Student: An exposed proline, flanked by acidic residues, marks this site on small ribosomal subunit protein uS9.

The target's sequence is: MKPLVQTTGRRKSAIARVRFRAGEGKITVNGRTVEDYFPNDTHRMILTEPLRVAEAADRYDIDATMDGGGPTGQAGAMRLGIARGLAELDPEDRAALKQAGFLTRDARAKESKKYGLKKARKAPQYSKR

The starting minibinder's sequence is: SRQALARVMRHKFLRSRLLQPVSTPGEREEFLRRLERPAGGDATPANIEKARSAFNRIADKALAAAAGDAEKQREVHQLQRVLERVLENMQ

Predicted starting complex, target first:
């Protein structure tokens, strides 16, 4: 069965390539169970946060390929990839995922970060707040 | 499974704030009925095309209603892409 969507998430040097298929909530990472790959409960809670927000814990089977970074960066990268995939699969989930902070910050705030790079001056740049 | 695929697509269709207002009850019922035929195992090319056509009749109305709104148009196109992957996997 082919993926319904495939997304990428990045954090620090970690890259997660995340594939979604219709299913019952199975998650695998680099061919291993998510419990085996991320034995730390905190990492598993981080990467599954978007599924709780979208109420999709049992709707998809998720397979991820991880490259680079340490476990914390990889969990964050995977969270972003999962959030992007959920938003791509259902536009109705995008607002909730964005509001929870799993996609992008609102233009003022975070993006701010990306747009605020041109304002590294004392004007209250986003990184200083 | 084909049933899991149909569940995914039905969930998205019924939730869509862009597709529901432009559709009639008859159009919604027709798409859901035509989605169930391949999901039940009768995934011939003809049945797949009937499901696609029923969805796209609604999607085309949503695209027309979203004229000048690129974000809404992107959302309708997202749903069409998901439908194509769902139907592809039923075959």
């Amino acid at each position: 069965m082919k993926p319904l969507v495939q997304t990428t998430g990045r954090r620090k040097s970690a890259i997660a390539r995340v594939r979604f298929r219709a299913g019952e909530g199975k998650i695998t990472v680099n061919g291993r169970t998510v419990e085996d790959y991320f034995p730390n409960d905190t990492h598993r809670m981080i990467l599954t946060e978007p599924l709780r927000v979208a109420e999709a814990a049992d709707r998809y089977d998720i397979d991820a390929t991880m490259d680079g970074g340490g476990p914390t960066g990889q969990a964050g990268a995977m969270r972003l990839g999962i959030a992007r995939g959920l938003a791509e699969l259902d536009p109705e989930d995008r607002a909730a995922l964005k509001q929870a902070g799993f996609l992008t910050r609102d233009a003022r705030a975070k993006e701010s970060k990306k747009y605020g790079l041109k304002k590294a001056r004392k004007a209250p740049q986003y990184s200083k707040r | 499974s084909r049933q899991a695929l149909a569940r995914v697509m039905r969930h998205k269709f019924l939730r869509s704030r862009l597709l529901q207002p432009v559709s009639t009850p008859g159009e919604r019922e027709e798409f859901l009925r035509r989605l169930e035929r391949p999901a039940g195992g009768d995934a011939t090319p003809a049945n797949i095309e009937k499901a696609r056509s029923a969805f796209n009749r609604i999607a085309d109305k949503a695209l027309a209603a979203a004229a000048g709104d690129a974000e809404k148009q992107r959302e309708v196109h997202q749903l069409q892409r998901v439908l194509e992957r769902v139907l592809e996997n039923m075959q």

How do they meet?

Tutor: Binder helix 5 runs from that proline, the target's Pro91, past Leu89 to the target's N-terminus. Binder helix 1 lies across target Ala22, Arg59, Tyr60 and Asp90. All structures and outcomes here are computed, with no measurements behind them.

Student: How should the binder mutant Leu83Ala rank against the starting design?

Tutor: Above it in predicted binding, so it becomes the parent, the design that mutations are added to. Neither side chain at this helix 5 position keeps a contact with the target, and binder Glu88 stops touching target Lys2. The contacts don't explain the gain.

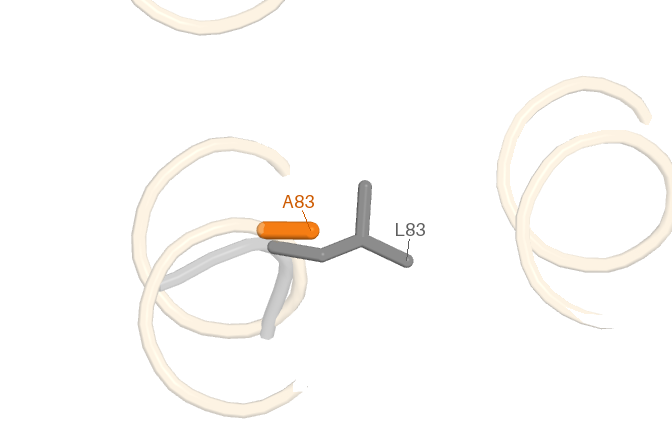
Leu83Ala, with the old side chain gray and the new one orange; target residues, blue in close-ups, are too distant to appear here. Here and below, any dashes link polar atoms that lie close in one sampled model; the description keeps to bonds found in a majority of the models.

Student: Assuming Glu75Lys were built, would it beat the parent?

Tutor: Most likely, the predictions say, and it is carried forward. Both side chains rest against target Pro91 from helix 5. Binder Ser16 gains a hydrogen bond to target Glu92, while Val8, Arg15 and Arg85 lose contacts. In the starting design Glu75 sits near that same Glu92, so relief of charge repulsion is a plausible reason.

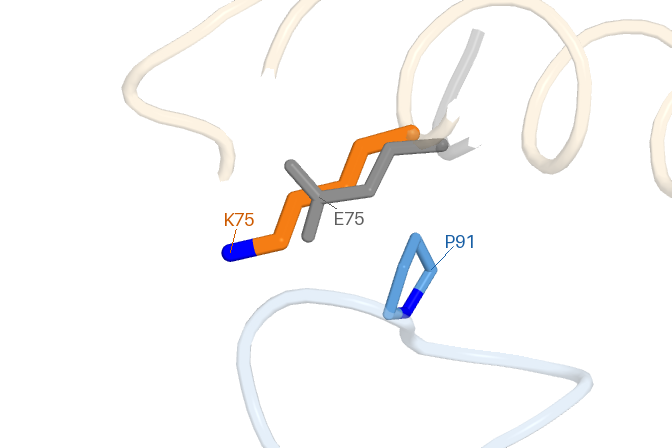
Glu75Lys beside target Pro91.

Student: What happens to binding when the binder carries Asn89Asp?

Tutor: It is predicted to deteriorate sharply, so the parent stays. Asn89, late in helix 5, lies against target Met1 and Lys2 and hydrogen-bonds to the Lys2 backbone. Aspartate loses all this and only grazes target Leu4. It has a similar shape but no amide to donate a hydrogen bond, which may be what this backbone needs.

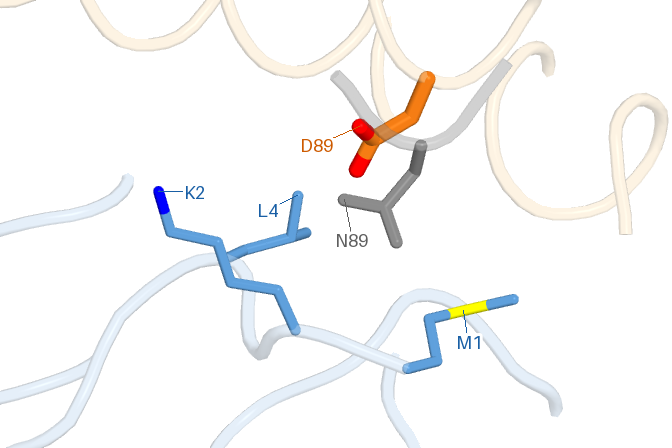
Asn89Asp with target Met1, Lys2 and Leu4.

Student: Would swapping the parent for Lys75Ile improve our hit?

Tutor: No, the modelled change is lateral, and Lys75 stays. Isoleucine keeps the contact with target Pro91 and also touches Glu92. Since a neutral residue does as well as lysine, the earlier gain probably owes more to removing a negative charge than to adding a positive one.

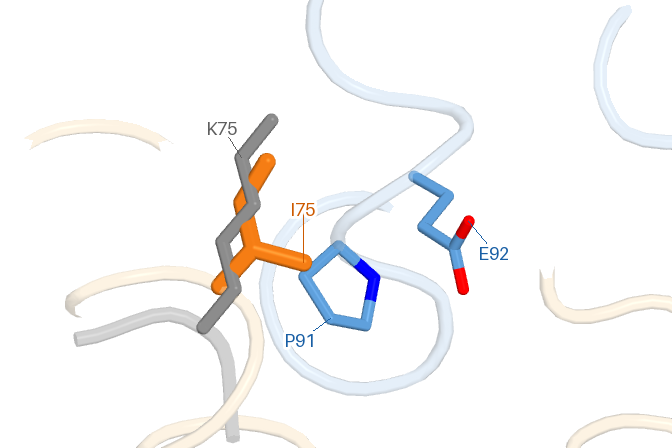
Lys75Ile next to target Pro91 and Glu92.

Student: Where does Val8Trp rank against the parent?

Tutor: Far below it in predicted binding, so valine is kept. From helix 1, Val8 nestles against target Ala22 and Tyr60. Tryptophan touches and hydrogen-bonds to Tyr60 but leaves Ala22, and binder Lys12 loses its hydrogen bonds to target Tyr60 and the Leu89 backbone. The large ring seems to disturb its neighbour.

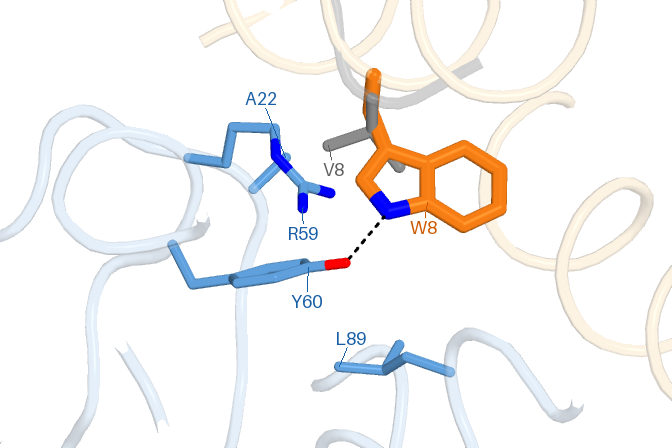
Val8Trp among target Ala22, Arg59, Tyr60 and Leu89.

Student: If Arg7Ser/His11Trp/Arg15Ser were made, would it outdo the parent?

Tutor: Probably not; it is predicted to fall short and is dropped. On helix 1, Ser7 loses arginine's hydrogen bond to the target's Gly23 backbone. Trp11 trades histidine's hydrogen bond to target Arg59 for broader packing over Ala56, Arg59 and Tyr60. Position 15 goes from glancing contacts to nothing lasting. The whole binder shifts too, so no single mutation can be blamed.

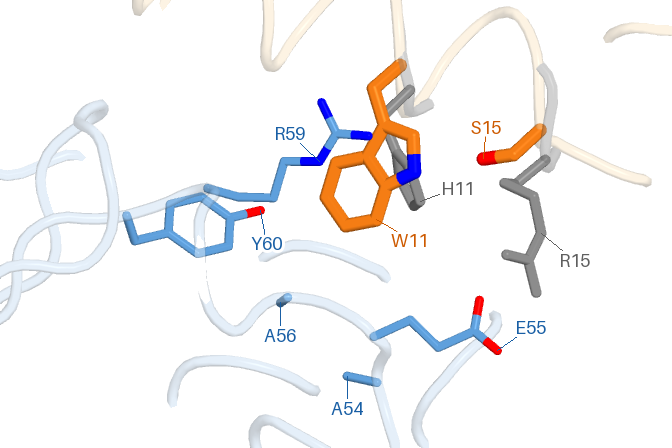
His11Trp and Arg15Ser with target Glu55, Ala56, Arg59 and Tyr60.

Student: What does Ala4Tyr/Arg7Gln/Gln78Tyr do to binding?

Tutor: Computed binding worsens greatly, and the parent stands. In the parent, Ala4 touches target Ala22, Arg7 bonds to the Gly23 backbone, and Gln78, on helix 5, bonds to the backbone of target Ala87 and Glu88. The mutant cannot be placed reliably on the target, so crowding by the tyrosines is only a guess.

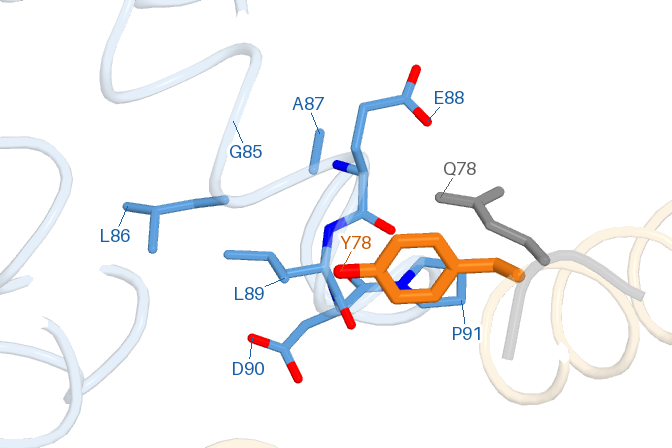
Gln78Tyr, overlaid on the parent's pose, near target Ala87, Glu88 and Pro91.

Student: Would trading the parent for Met9Leu/Lys12Leu/Pro21Glu improve our hit?

Tutor: Yes, a predicted improvement, and all three mutations are carried forward. Lys12 makes hydrogen bonds to target Tyr60 and the Leu89 backbone, plus a salt bridge to Asp90. Leu12 instead packs against Leu89 and Asp90. Binder Val8 now reaches target Arg59 and Val86 reaches Leu4, though binder residues 7, 16 and 17 lose hydrogen bonds. Nonpolar packing may suit this patch better. Positions 9 and 21 make no lasting target contact, but their share cannot be separated out.

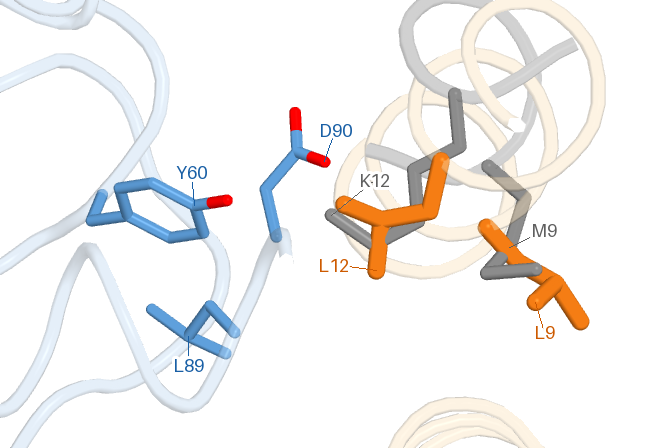
Lys12Leu and Met9Leu with target Tyr60, Leu89 and Asp90.

Student: How should Ser1Lys/Gln78Tyr/Asn89Gln be ranked?

Tutor: Far below the parent in the predictions, so it is set aside. Tyr78 still touches target Glu88 and Pro91 and hydrogen-bonds to Glu88, but glutamine's backbone bonds are gone. Gln89 keeps the bond to target Lys2 while losing Met1, and Lys1 loses serine's faint touch on Met1. The losses on helix 5 are plausible causes, though neither is isolated.

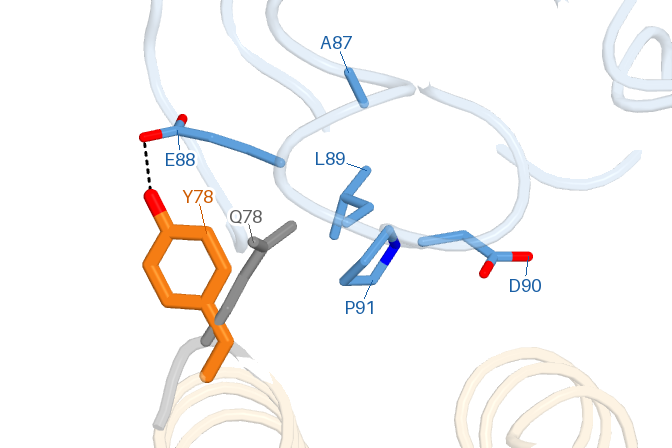
Gln78Tyr facing target Ala87, Glu88 and Pro91.

Student: Supposing Val8Tyr/Arg15Ile/Asn89Tyr were built, would it beat the parent?

Tutor: Probably not; it is expected to fall far short and is not kept. It replaces Val8 at target Ala22, Arg59 and Tyr60, Asn89 at the target's N-terminus, and Arg15, which in this parent forms salt bridges with target Asp90 and Asp93. No dependable arrangement of the complex emerges, so there are no new contacts to interpret.

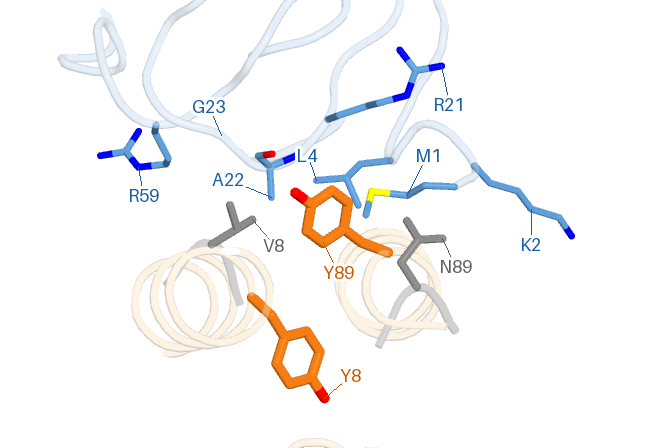
Asn89Tyr and Val8Tyr, overlaid on the parent's pose, with target Met1, Lys2, Ala22 and Arg59.

Student: What happens to binding with Val82Met?

Tutor: It is predicted to stay level, so Val82 remains. On helix 5, valine touches target Leu89. The longer methionine also reaches target Val5, but binder Leu12 loses its own contact with Leu89. Gain and loss may cancel.

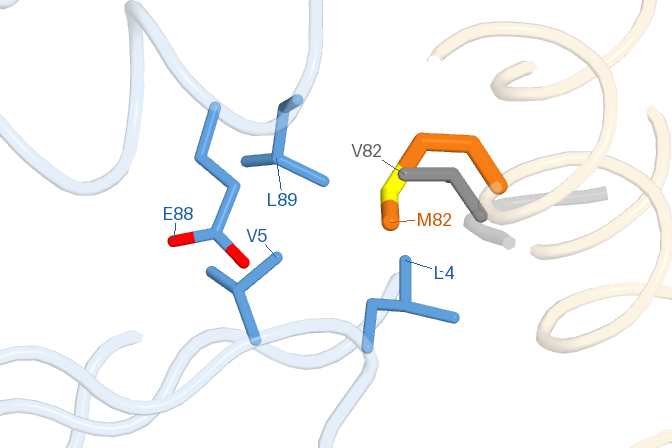
Val82Met near target Leu4, Val5, Glu88 and Leu89.

Student: Would switching to Ala4Gln/Leu12Phe/Gln78Asn give us a better hit?

Tutor: No, it is a large computed setback, and the parent stays. Gln4 adds target Gly23 to its Ala22 contact, and Phe12 keeps leucine's partners. The shorter Asn78 holds the target's Glu88 backbone but loses Ala87 and Pro91. Binder Leu79 and Val86 also lose their packing, despite new polar contacts from Arg7 and Arg81. Helix 5 may be seated less well, though any of the mutations could contribute.

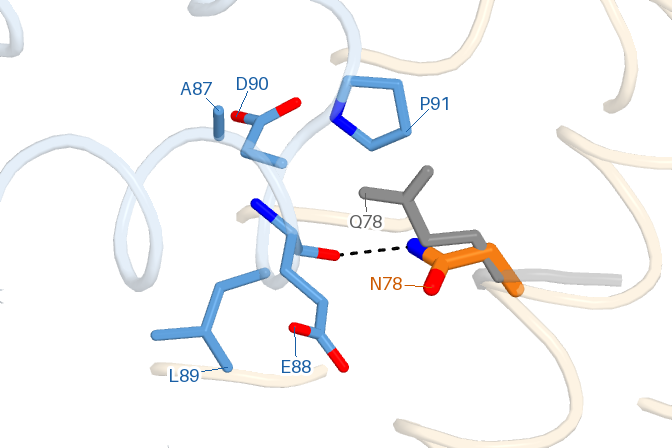
Gln78Asn with target Ala87, Glu88 and Pro91.

Student: Where does His11Phe/Leu12Tyr/Gln91Arg stand relative to the parent?

Tutor: Far lower in predicted binding, so it is dropped. Phe11 still lies against target Arg59 but cannot make histidine's hydrogen bond. Tyr12 keeps leucine's contacts and adds a bond to target Tyr60, while binder Val86 leaves target Leu4. The binder's last residue, 91, has no steady contact either way. The lost bond or the added bulk could be responsible.

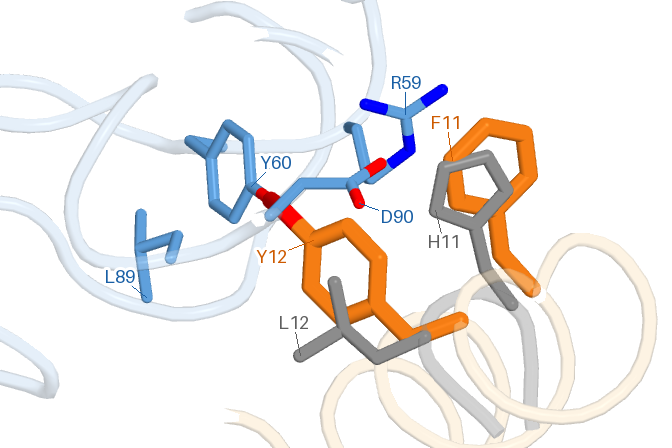
Leu12Tyr and His11Phe with target Arg59, Tyr60, Leu89 and Asp90.

Student: If Leu12Val were built, would it outperform the parent?

Tutor: Probably not; they are predicted to be even, and Leu12 stays. Valine keeps target Asp90 but no longer reaches Leu89, and binder Val86 loses target Leu4. Apparently neither lost contact is essential, and a smaller aliphatic side chain suffices.

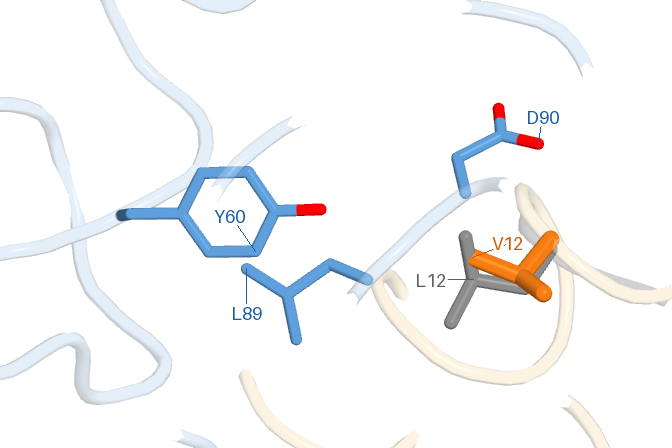
Leu12Val beside target Tyr60, Leu89 and Asp90.

Student: How does binding respond to Arg15Asn/Ser16His/Arg17His?

Tutor: It is expected to deteriorate greatly, so the parent is kept. These residues span the junction of helices 1 and 2. Asn15 hydrogen-bonds to target Asp90, and both histidines bond to target Glu92, which their predecessors only brush. However, Arg15's salt bridges to Asp90 and Asp93 vanish, and binder Leu12 and Leu79 lose packing. Removing two positive charges beside an acidic patch probably costs more than the new bonds return.

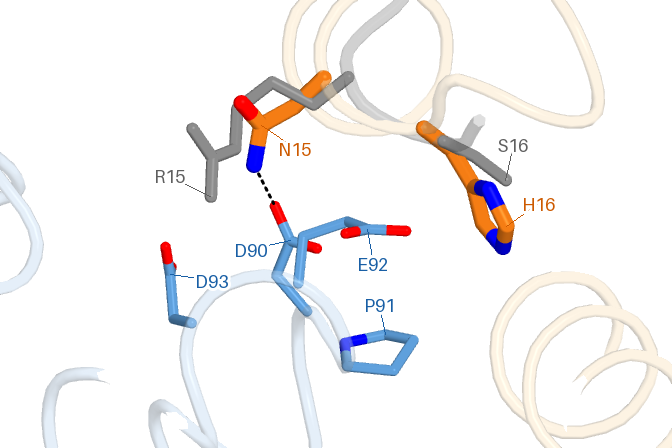
Arg15Asn and Ser16His with target Asp90, Pro91, Glu92 and Asp93.

Student: Would replacing the parent with Leu79Tyr improve our hit?

Tutor: No, it is a sideways move in the predictions, and Leu79 remains. Either side chain meets target Pro91 from helix 5. Binder Arg17 gains packing and a backbone hydrogen bond with target Glu92, to no evident benefit. This position seems to have room for a ring.

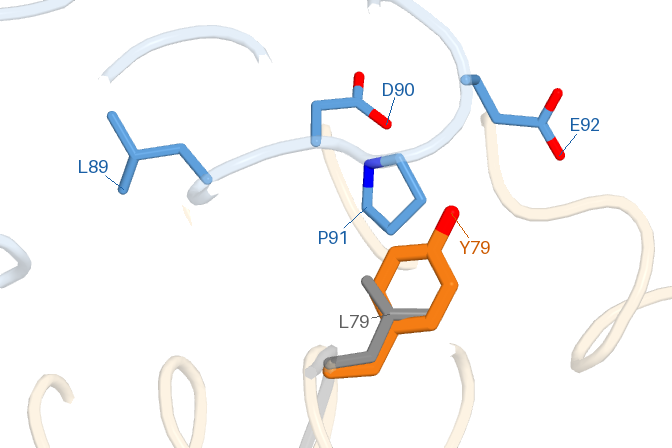
Leu79Tyr near target Leu89, Asp90, Pro91 and Glu92.

Student: Which design comes out best overall?

Tutor: The one carrying Met9Leu/Lys12Leu/Pro21Glu/Glu75Lys/Leu83Ala. It is predicted to bind far better than the start, with a confidently modelled interface.

Its sequence is: SRQALARVLRHLFLRSRLLQEVSTPGEREEFLRRLERPAGGDATPANIEKARSAFNRIADKALAAAAGDAEKQRKVHQLQRVAERVLENMQ

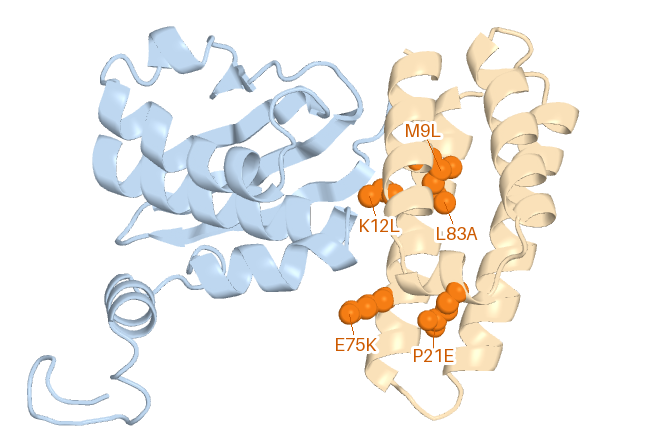
The whole final complex, with the target pale blue, the binder pale orange and the side chains that differ from the start as orange spheres.

Student: So what does this target want from a binder?

Tutor: On binder helix 1, the predictions favor compact nonpolar side chains: valine at 8 against target Ala22 and Tyr60, and leucine or valine at 12 beside Asp90. They also favor keeping His11 at target Arg59 and Arg15 at Asp90 and Asp93, though that evidence comes from combined mutations.

On helix 5, they favor amides that hydrogen-bond to the target's backbone: Asn89 at Lys2 and, again judging from combined mutations, Gln78 at Ala87 and Glu88. The packing positions are more tolerant, accepting lysine or isoleucine at 75, leucine or tyrosine at 79, and valine or methionine at 82. Alanine is preferred to leucine at 83 for no visible reason.

The predictions argue against acidic residues at 75 or 89, a bulky ring at 8, and stripping positive charge from the stretch that faces the target's acidic patch.